Client: My target is the bacterial HTH-type transcriptional regulator IscR: MRISARTEYAVLALMKLAQHVDLHPMRAKDIAESADIPKAFLDQLLLDLRRAGLIRSIRGPGGGFALANHPENILLHDIILAVDSTALCSACGIKTADGSPCTLPAYCALREVWQQVDEAAERVLQGITLATLVDRQSELEGHTMFYI

My starting design is a 94-residue minibinder: HSREEEQRREQEQALRDLKEFVEKLREIDAELADRAERIAERLEELVEGGEMSQEQFQEFDSVFDVIYGLLEDGDFDRAKFARYIRMMEEVVAQ

Computed backbone of the complex, before any changes:
């Protein structure tokens, strides 16, 4: 399994929303700047994330994009599926030219292994929330508290 | 509040926002604003008639959320806006 740049940018954008004070909305331009994401990339990601129900928009002054659910309720698995639905498939790339399944026997020992890899990956990704990622990132950075 | 009442309020709010979007877009591109105004007229018919499914509304609102944010940021690109407007036209035409 290889995580695409789209997936990495999507996770970074959502982490910025999760880290924003009181989960207040952020404008798309501010998300792009804060997460160092090319703006054209972010516009498409925001559409994908909105279609998946992971973010919502608040329109008008003081508006922008916000998480649709609390970070504790957003699975890394769901983020990946929202922006790269094929990322959770191991590359058993044995297919005919028209994309149909391989002509080998109905069962394949190597395909069984790739299925186990996919299942293990899904279990890990379903066990990780956006909140977990944010908390772990803060720990790695040695977050400094400035509030009294 | 029932879920149906909440959905109706969301649809009515989106309609108000779309009318505001049309006004702002008209200052930039009259042709795209005319298209968006026709979308608003169709959306109003669907909302008042109770004919818009939640799935149809969520698809419309997802596209509208993005293009509305682009306009608010001053990030106008005619080809991009035309594409999003076409998506919205297709959703409300169903």
């Amino acid at each position: 399994m290889r995580i695409s740049a789209r997936t990495e940018y999507a996770v970074l954008a959502l982490m910025k929303l999760a880290q924003h004070v009181d989960l207040h909305p952020m404008r798309a331009k501010d998300i792009a700047e804060s997460a160092d994401i090319p703006k054209a990339f972010l516009d498409q990601l925001l559409l994908d994330l909105r279609r998946a129900g992971l973010i919502r928009s608040i329109r008008g002054p003081g508006g922008g994009f916000a998480l649709a659910n609390h970070p504790e309720n957003i699975l890394l698995h769901d983020i990946i599926l929202a922006v790269d639905s094929t990322a959770l498939c191991s590359a058993c790339g044995i297919k005919t030219a028209d994309g149909s399944p391989c002509t080998l026997p109905a069962y394949c020992a190597l395909r069984e292994v790739w299925q186990q890899v996919d299942e293990a990956a899904e279990r890990v990704l379903q066990g990780i929330t956006l909140a977990t990622l944010v908390d772990r990132q803060s720990e790695l950075e040695g977050h400094t508290m400035f509030y009294i | 509040h029932s879920r149906e009442e909440e959905q109706r309020r969301e649809q009515e709010q989106a309609l108000r926002d779309l009318k505001e979007f049309v006004e702002k877009l008209r200052e930039i591109d009259a042709e795209l604003a005319d298209r968006a105004e026709r979308i608003a007229e169709r959306l109003e018919e669907l909302v008042e008639g109770g004919e818009m499914s939640q799935e149809q509304f969520q698809e419309f609102d997802s596209v509208f959320d993005v293009i509305y944010g682009l306009l608010e940021d001053g990030d106008f690109d005619r080809a991009k806006f035309a594409r999003y407007i076409r998506m919205m036209e297709e959703v409300v035409a169903q």

Where do they meet?

Consultant: Mainly along the binder's third helix. The site includes target K29, D43, L46, L47, R50 and R51 in helices, S57, G64 and F65 in strands, and R27 and R59 in loops. The structures and binding effects here are plausible, but all are computed rather than measured.

Client: The opening trial is D61Y+D65W, in binder helix 3. Both aspartates form salt bridges with target R50 and R59, and D65 also lies against R50 and S57. Harmful or helpful?

Consultant: Very harmful, in the prediction. No reliable binding pose emerges. Bulky, uncharged rings probably cannot replace carboxylates between arginines. The starting design remains the parent, the best so far, on which each trial builds.

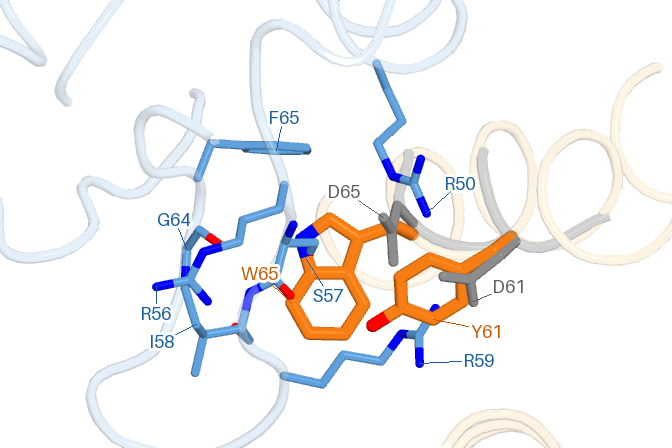
D61Y+D65W overlaid on the parent's pose near target R50, S57 and R59, with old side chains gray, new ones orange and target residues blue. Only one of the repeated predictions is pictured each time, with dashes for its possible hydrogen bonds; the description keeps to bonds found in a majority of the models.

Client: Binder E72 pairs with target R27, while D75, in a loop, pairs with target K39 but sits near the like-charged D43. Is E72D+D75K worth synthesizing for tighter binding?

Consultant: No, it is predicted to bind far worse. The complex has no dependable pose. Lysine may repel target K39, or the shorter acid may fit poorly; the trial cannot separate them.

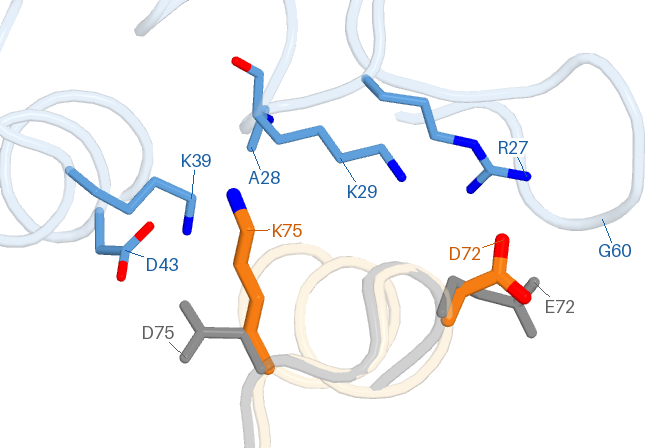
E72D+D75K overlaid on the parent's pose near target R27, K39 and D43.

Client: Binder A14, in helix 1, grazes target R59. S62 hydrogen-bonds to target R50 and rests against R50 and R51, and K80, in helix 4, pairs with target D43. How does A14L+S62A+K80M stack up against the parent?

Consultant: Far ahead in predicted binding, so it becomes the parent. L14 makes no lasting contact, A62 still rests against both arginines, and M80 brushes target D43. Binder D65 gains hydrogen bonds with target S57, though several polar contacts disappear, including E72's bridge to R27. The helix may seat better, with alanine favoring its shape, but no single swap can take credit.

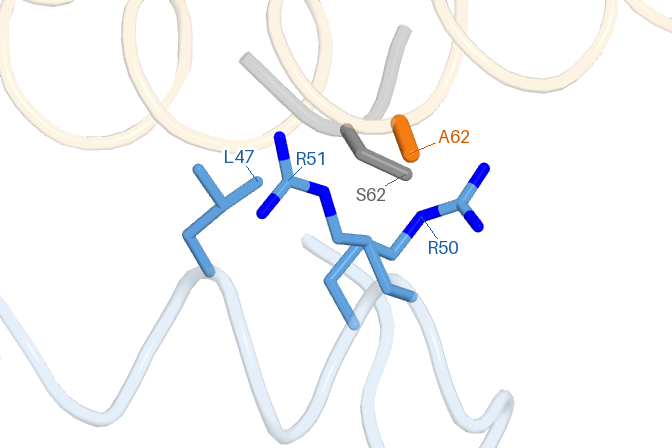
S62A beside target L47, R50 and R51.

Client: Binder D61 now bridges only to target R50. If D61E were adopted, would it be worth keeping?

Consultant: No, predicted binding declines sharply. E61 reaches both target R50 and R59, but binder D65 loses its packing against R50 and its backbone-mediated hydrogen bonds with S57. The longer acid seems to gain a salt bridge at the cost of its neighbor's fit.

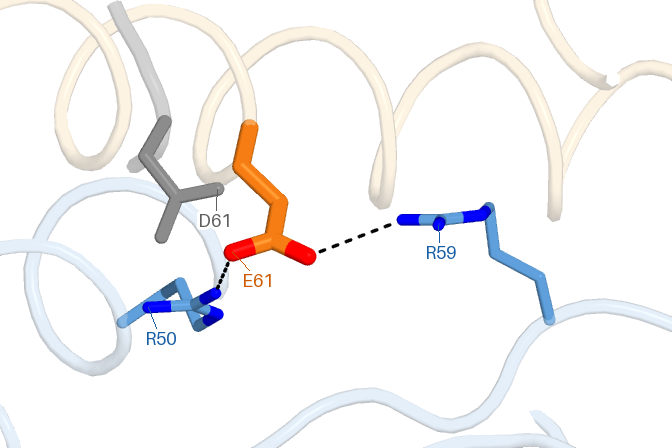
D61E with target R50 and R59.

Client: Binder E72 now lies against target R59 and hydrogen-bonds to the G60 backbone, while D75 pairs with target K39. Does E72N+D75Q bind more tightly than the parent?

Consultant: Yes, the prediction is tighter, and both swaps carry forward. The new amides only skim the target, but in binder helix 4, R83 gains a salt bridge to target D43, and Y84 packs and hydrogen-bonds there. Shedding negative charge may let this end settle against D43.

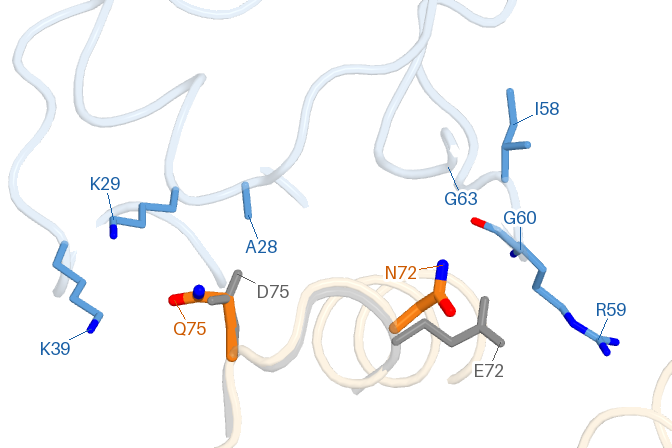
E72N+D75Q near target K29, K39, R59 and G60.

Client: Binder V66, midway along helix 3, nestles against target L46, L47 and R50. If V66E were the only difference from the parent, would binding stay the same?

Consultant: No, it is expected to fall steeply. No convincing pose remains, probably because burying a charge against leucines costs water contacts that they cannot replace.

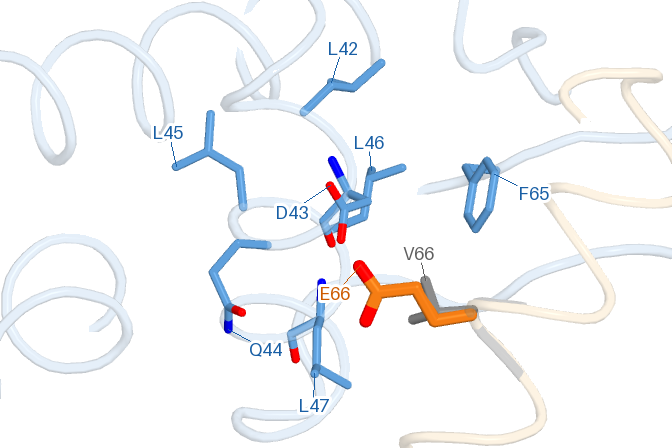
V66E overlaid on the parent's pose near target D43, L46 and L47.

Client: Binder A62 touches target R50 and R51, and M80 touches target D43. Y84 hydrogen-bonds to D43's side chain and backbone and leans on D43 and L47. Does A62D+M80R+Y84L harm or help the complex?

Consultant: It does great harm, as modelled. The pose becomes uncertain, although the new charges look complementary on paper. Crowding at binder position 62 or losing the tyrosine's hydroxyl could be responsible.

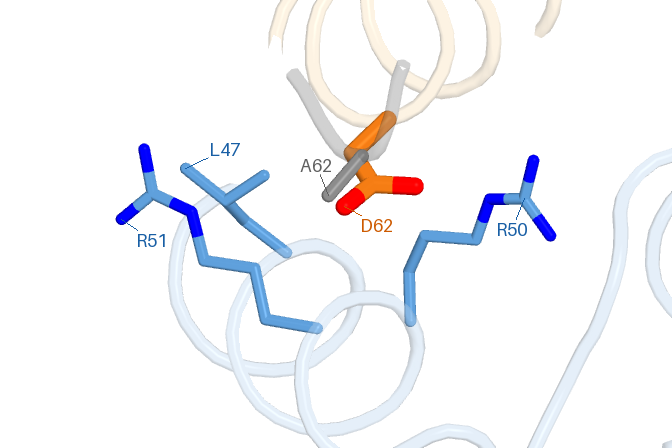
A62D near target L47, R50 and R51.

Client: Binder E59 pairs with target R51. D65 pairs with target R50, packs against R50 and S57, and hydrogen-bonds with S57. Should I synthesize E59D+D65E for tighter binding?

Consultant: No, it is expected to bind much worse. It finds no trustworthy pose despite keeping both charges, which suggests that reach matters at one or both positions.

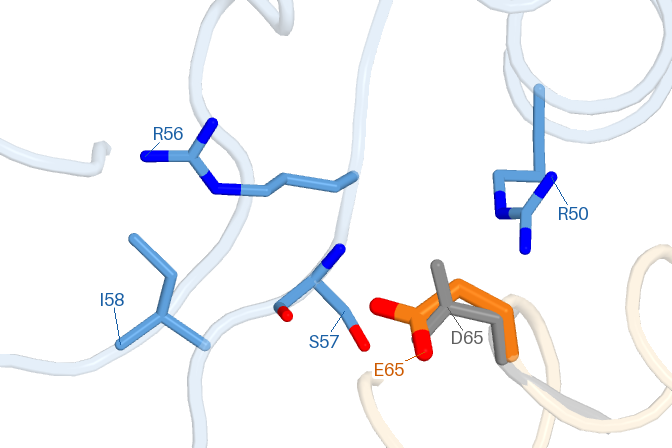
D65E overlaid on the parent's pose near target R50 and S57.

Client: Back to binder D61 and its salt bridge with target R50. Where does D61R stand against the parent?

Consultant: Far behind on predicted binding. No pose is well supported. An attraction presumably becomes repulsion beside the target's arginines; with D61E, this points to both charge and length mattering here.

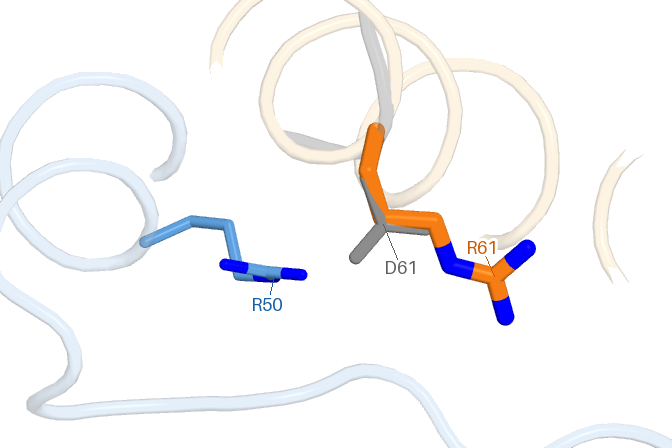
D61R overlaid on the parent's pose beside target R50.

Client: Binder D61 and D65 pair with target R50, D65 also holds target S57, and L70 rests on target D43 and F65. Would D61Y+D65Y+L70Y be worth keeping?

Consultant: No, computed binding drops heavily. There is no credible pose. As in the opening trial, rings replace the acids facing target R50, so L70Y need not be at fault.

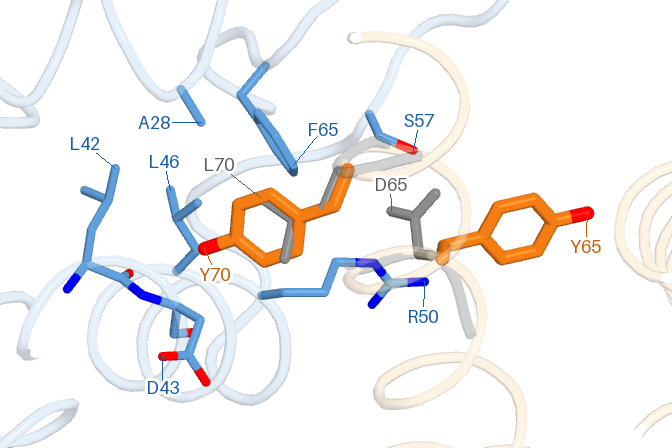
D65Y and L70Y overlaid on the parent's pose near target D43, R50, S57 and F65.

Client: Binder E20 has no steady partner, D73 touches target R27 and hydrogen-bonds to the A28 backbone, and M87 lies on target L47. Is E20M+D73Q+M87Y a tighter binder than the parent?

Consultant: No, it is predicted to be much weaker. M20 stays unengaged, Y87 still meets target L47, and Q73 adds contacts with target G64 and F65. However, binder R83 and Y84 lose their side-chain bonds to target D43. Perhaps the larger residues displace helix 4.

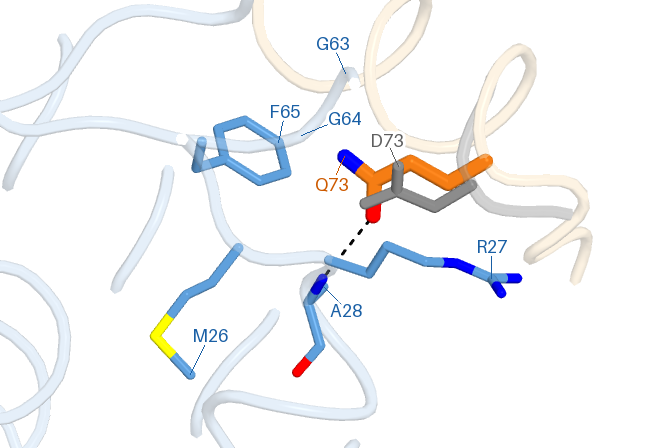
D73Q among target R27, A28, G64 and F65.

Client: Binder G69, in helix 3, only grazes target S57 and F65. With G69L as the sole difference, would binding be unchanged?

Consultant: No, it is predicted to increase, making this the new parent. L69 packs against target G64 and F65. Binder D61 and D65 gain contacts with target R59, and V66 with D43, though A62 and D65 give up others. Leucine probably fills a gap with nonpolar surface, and it suits a helix better than glycine.

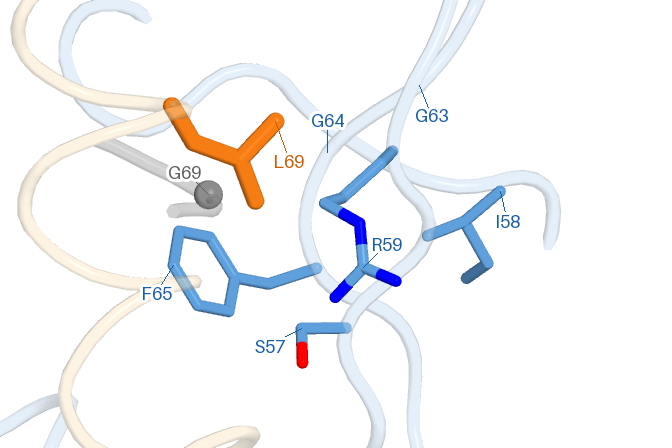
G69L near target S57, G64 and F65.

Client: Binder A62 rests against target R50, and Y68 against target R59. Is A62Q+Y68F harmful or helpful?

Consultant: Strongly harmful, by prediction. Both new residues keep those partners, but binder E59 loses its bridge to target R51, and F64 and D65 stop packing on target R59. Glutamine's bulk may shift the helix, though the missing hydroxyl could also matter.

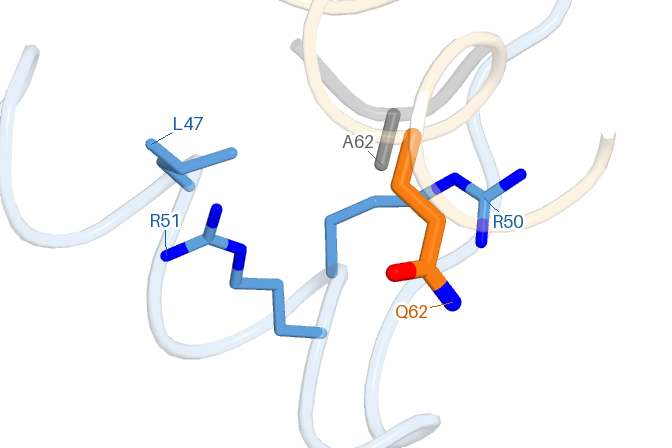
A62Q beside target L47, R50 and R51.

Client: Binder L14 brushes target R59, and F64 packs against it. D73 touches target R27 and K29 and hydrogen-bonds to the backbone of A28 and K29. Is L14E+F64Q+D73Q worth making for tighter binding?

Consultant: No, predicted binding is far poorer. No pose can be trusted. Polar replacements may remove support for target R59 or loosen the binder's fold, and D73Q may contribute too.

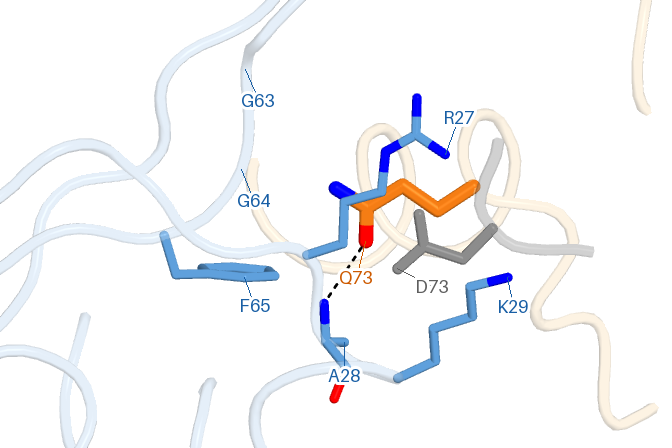
D73Q near target R27, A28 and K29.

Client: Binder D61 bridges target R50 and R59, L69 covers target G64 and F65, and D73 holds the target's A28 and K29 backbone. How does D61E+L69A+D73Q compare with the parent?

Consultant: It trails badly in predicted binding. On the target, E61 loses R59, A69 loses G64, and Q73 loses K29. Binder D65's hydrogen bond to S57 and R83's bridge to D43 also go. Earlier single swaps suggest that both the longer acid and the smaller residue at 69 cost something.

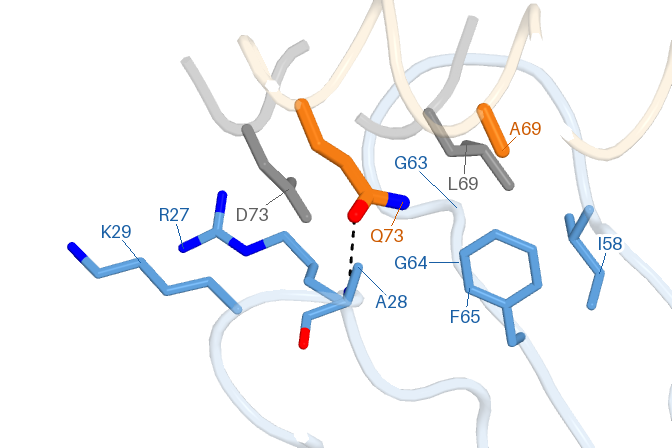
D73Q and L69A near target R27, A28, K29, G64 and F65.

Client: Binder L70 lies on target D43, Q75 skims target A28, K29 and L42, and Y84 bonds to target D43 while touching L47. If I adopted L70S+Q75E+Y84A, would I keep it?

Consultant: No, expected binding declines greatly. E75 reaches target K39, but S70 hardly touches anything and A84 retains only L47. The smaller side chains probably leave target D43 poorly covered and short of hydrogen bonds.

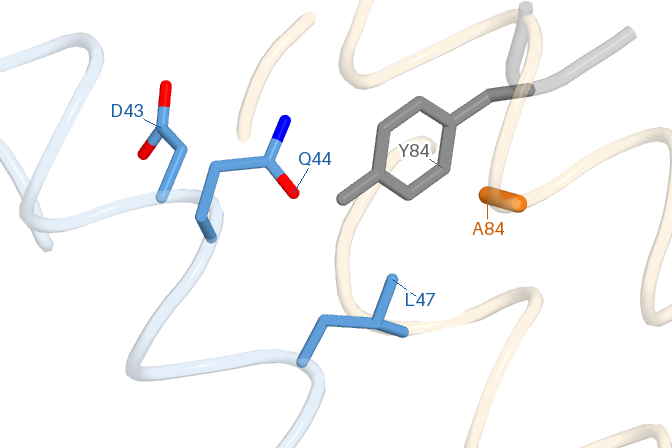
Y84A near target D43, Q44 and L47.

Client: Binder Q11, in helix 1, has no regular target contact, while Y84 holds target D43 and L47. Does Q11R+Y84L tighten binding?

Consultant: No, modelled binding is much looser. R11 finds no partner, L84 only brushes target L47, and binder V66 and R83 lose target D43. Losing tyrosine's ring and hydroxyl is the likelier cause, though Y84L is never tried alone.

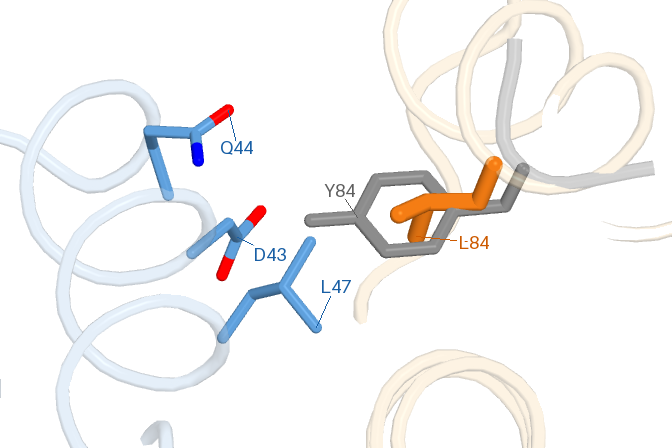
Y84L near target D43, Q44 and L47.

Client: Which design comes out best overall?

Consultant: The one carrying A14L+S62A+K80M+G69L+E72N+D75Q. It has a confidently modelled interface and is predicted to bind far better than the start.

Its sequence is: HSREEEQRREQEQLLRDLKEFVEKLREIDAELADRAERIAERLEELVEGGEMSQEQFQEFDAVFDVIYLLLNDGQFDRAMFARYIRMMEEVVAQ

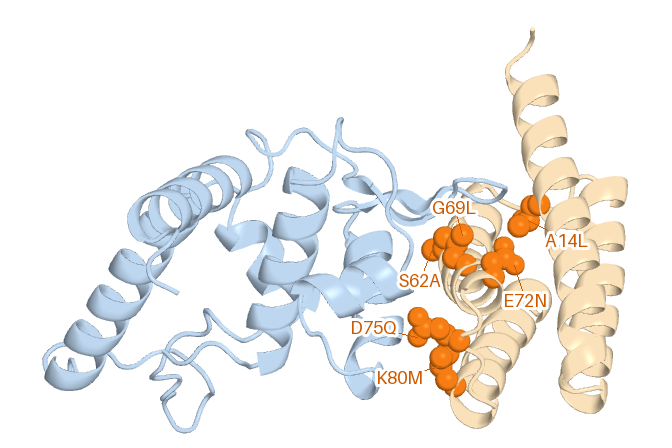
The final complex, target pale blue and binder pale orange, with side chains that differ from the start as orange spheres.

Client: So what does this target want from a binder?

Consultant: The predictions favor acids of the right reach facing its arginines: binder D61 at target R50 and R59, D65 at S57 and R59, and E59 at R51. Binder D17, F64 and Y68 also flank target R59.

They favor nonpolar packing along helix 3, with V66 against target L47, L69 against target G64 and F65, and probably a small residue at 62. Binder D73 holds the target backbone at A28 and K29, while L70, M80, R83 and Y84 surround target D43. The best design has neutral amides at binder 72 and 75.

The clearest things to avoid are a longer or positive side chain at binder 61 and an acid at 66. Combined swaps also argue, less directly, against rings at 61 and 65, glutamine at 73 and losing Y84. An extra salt bridge is no predicted gain if it unseats the contacts around it.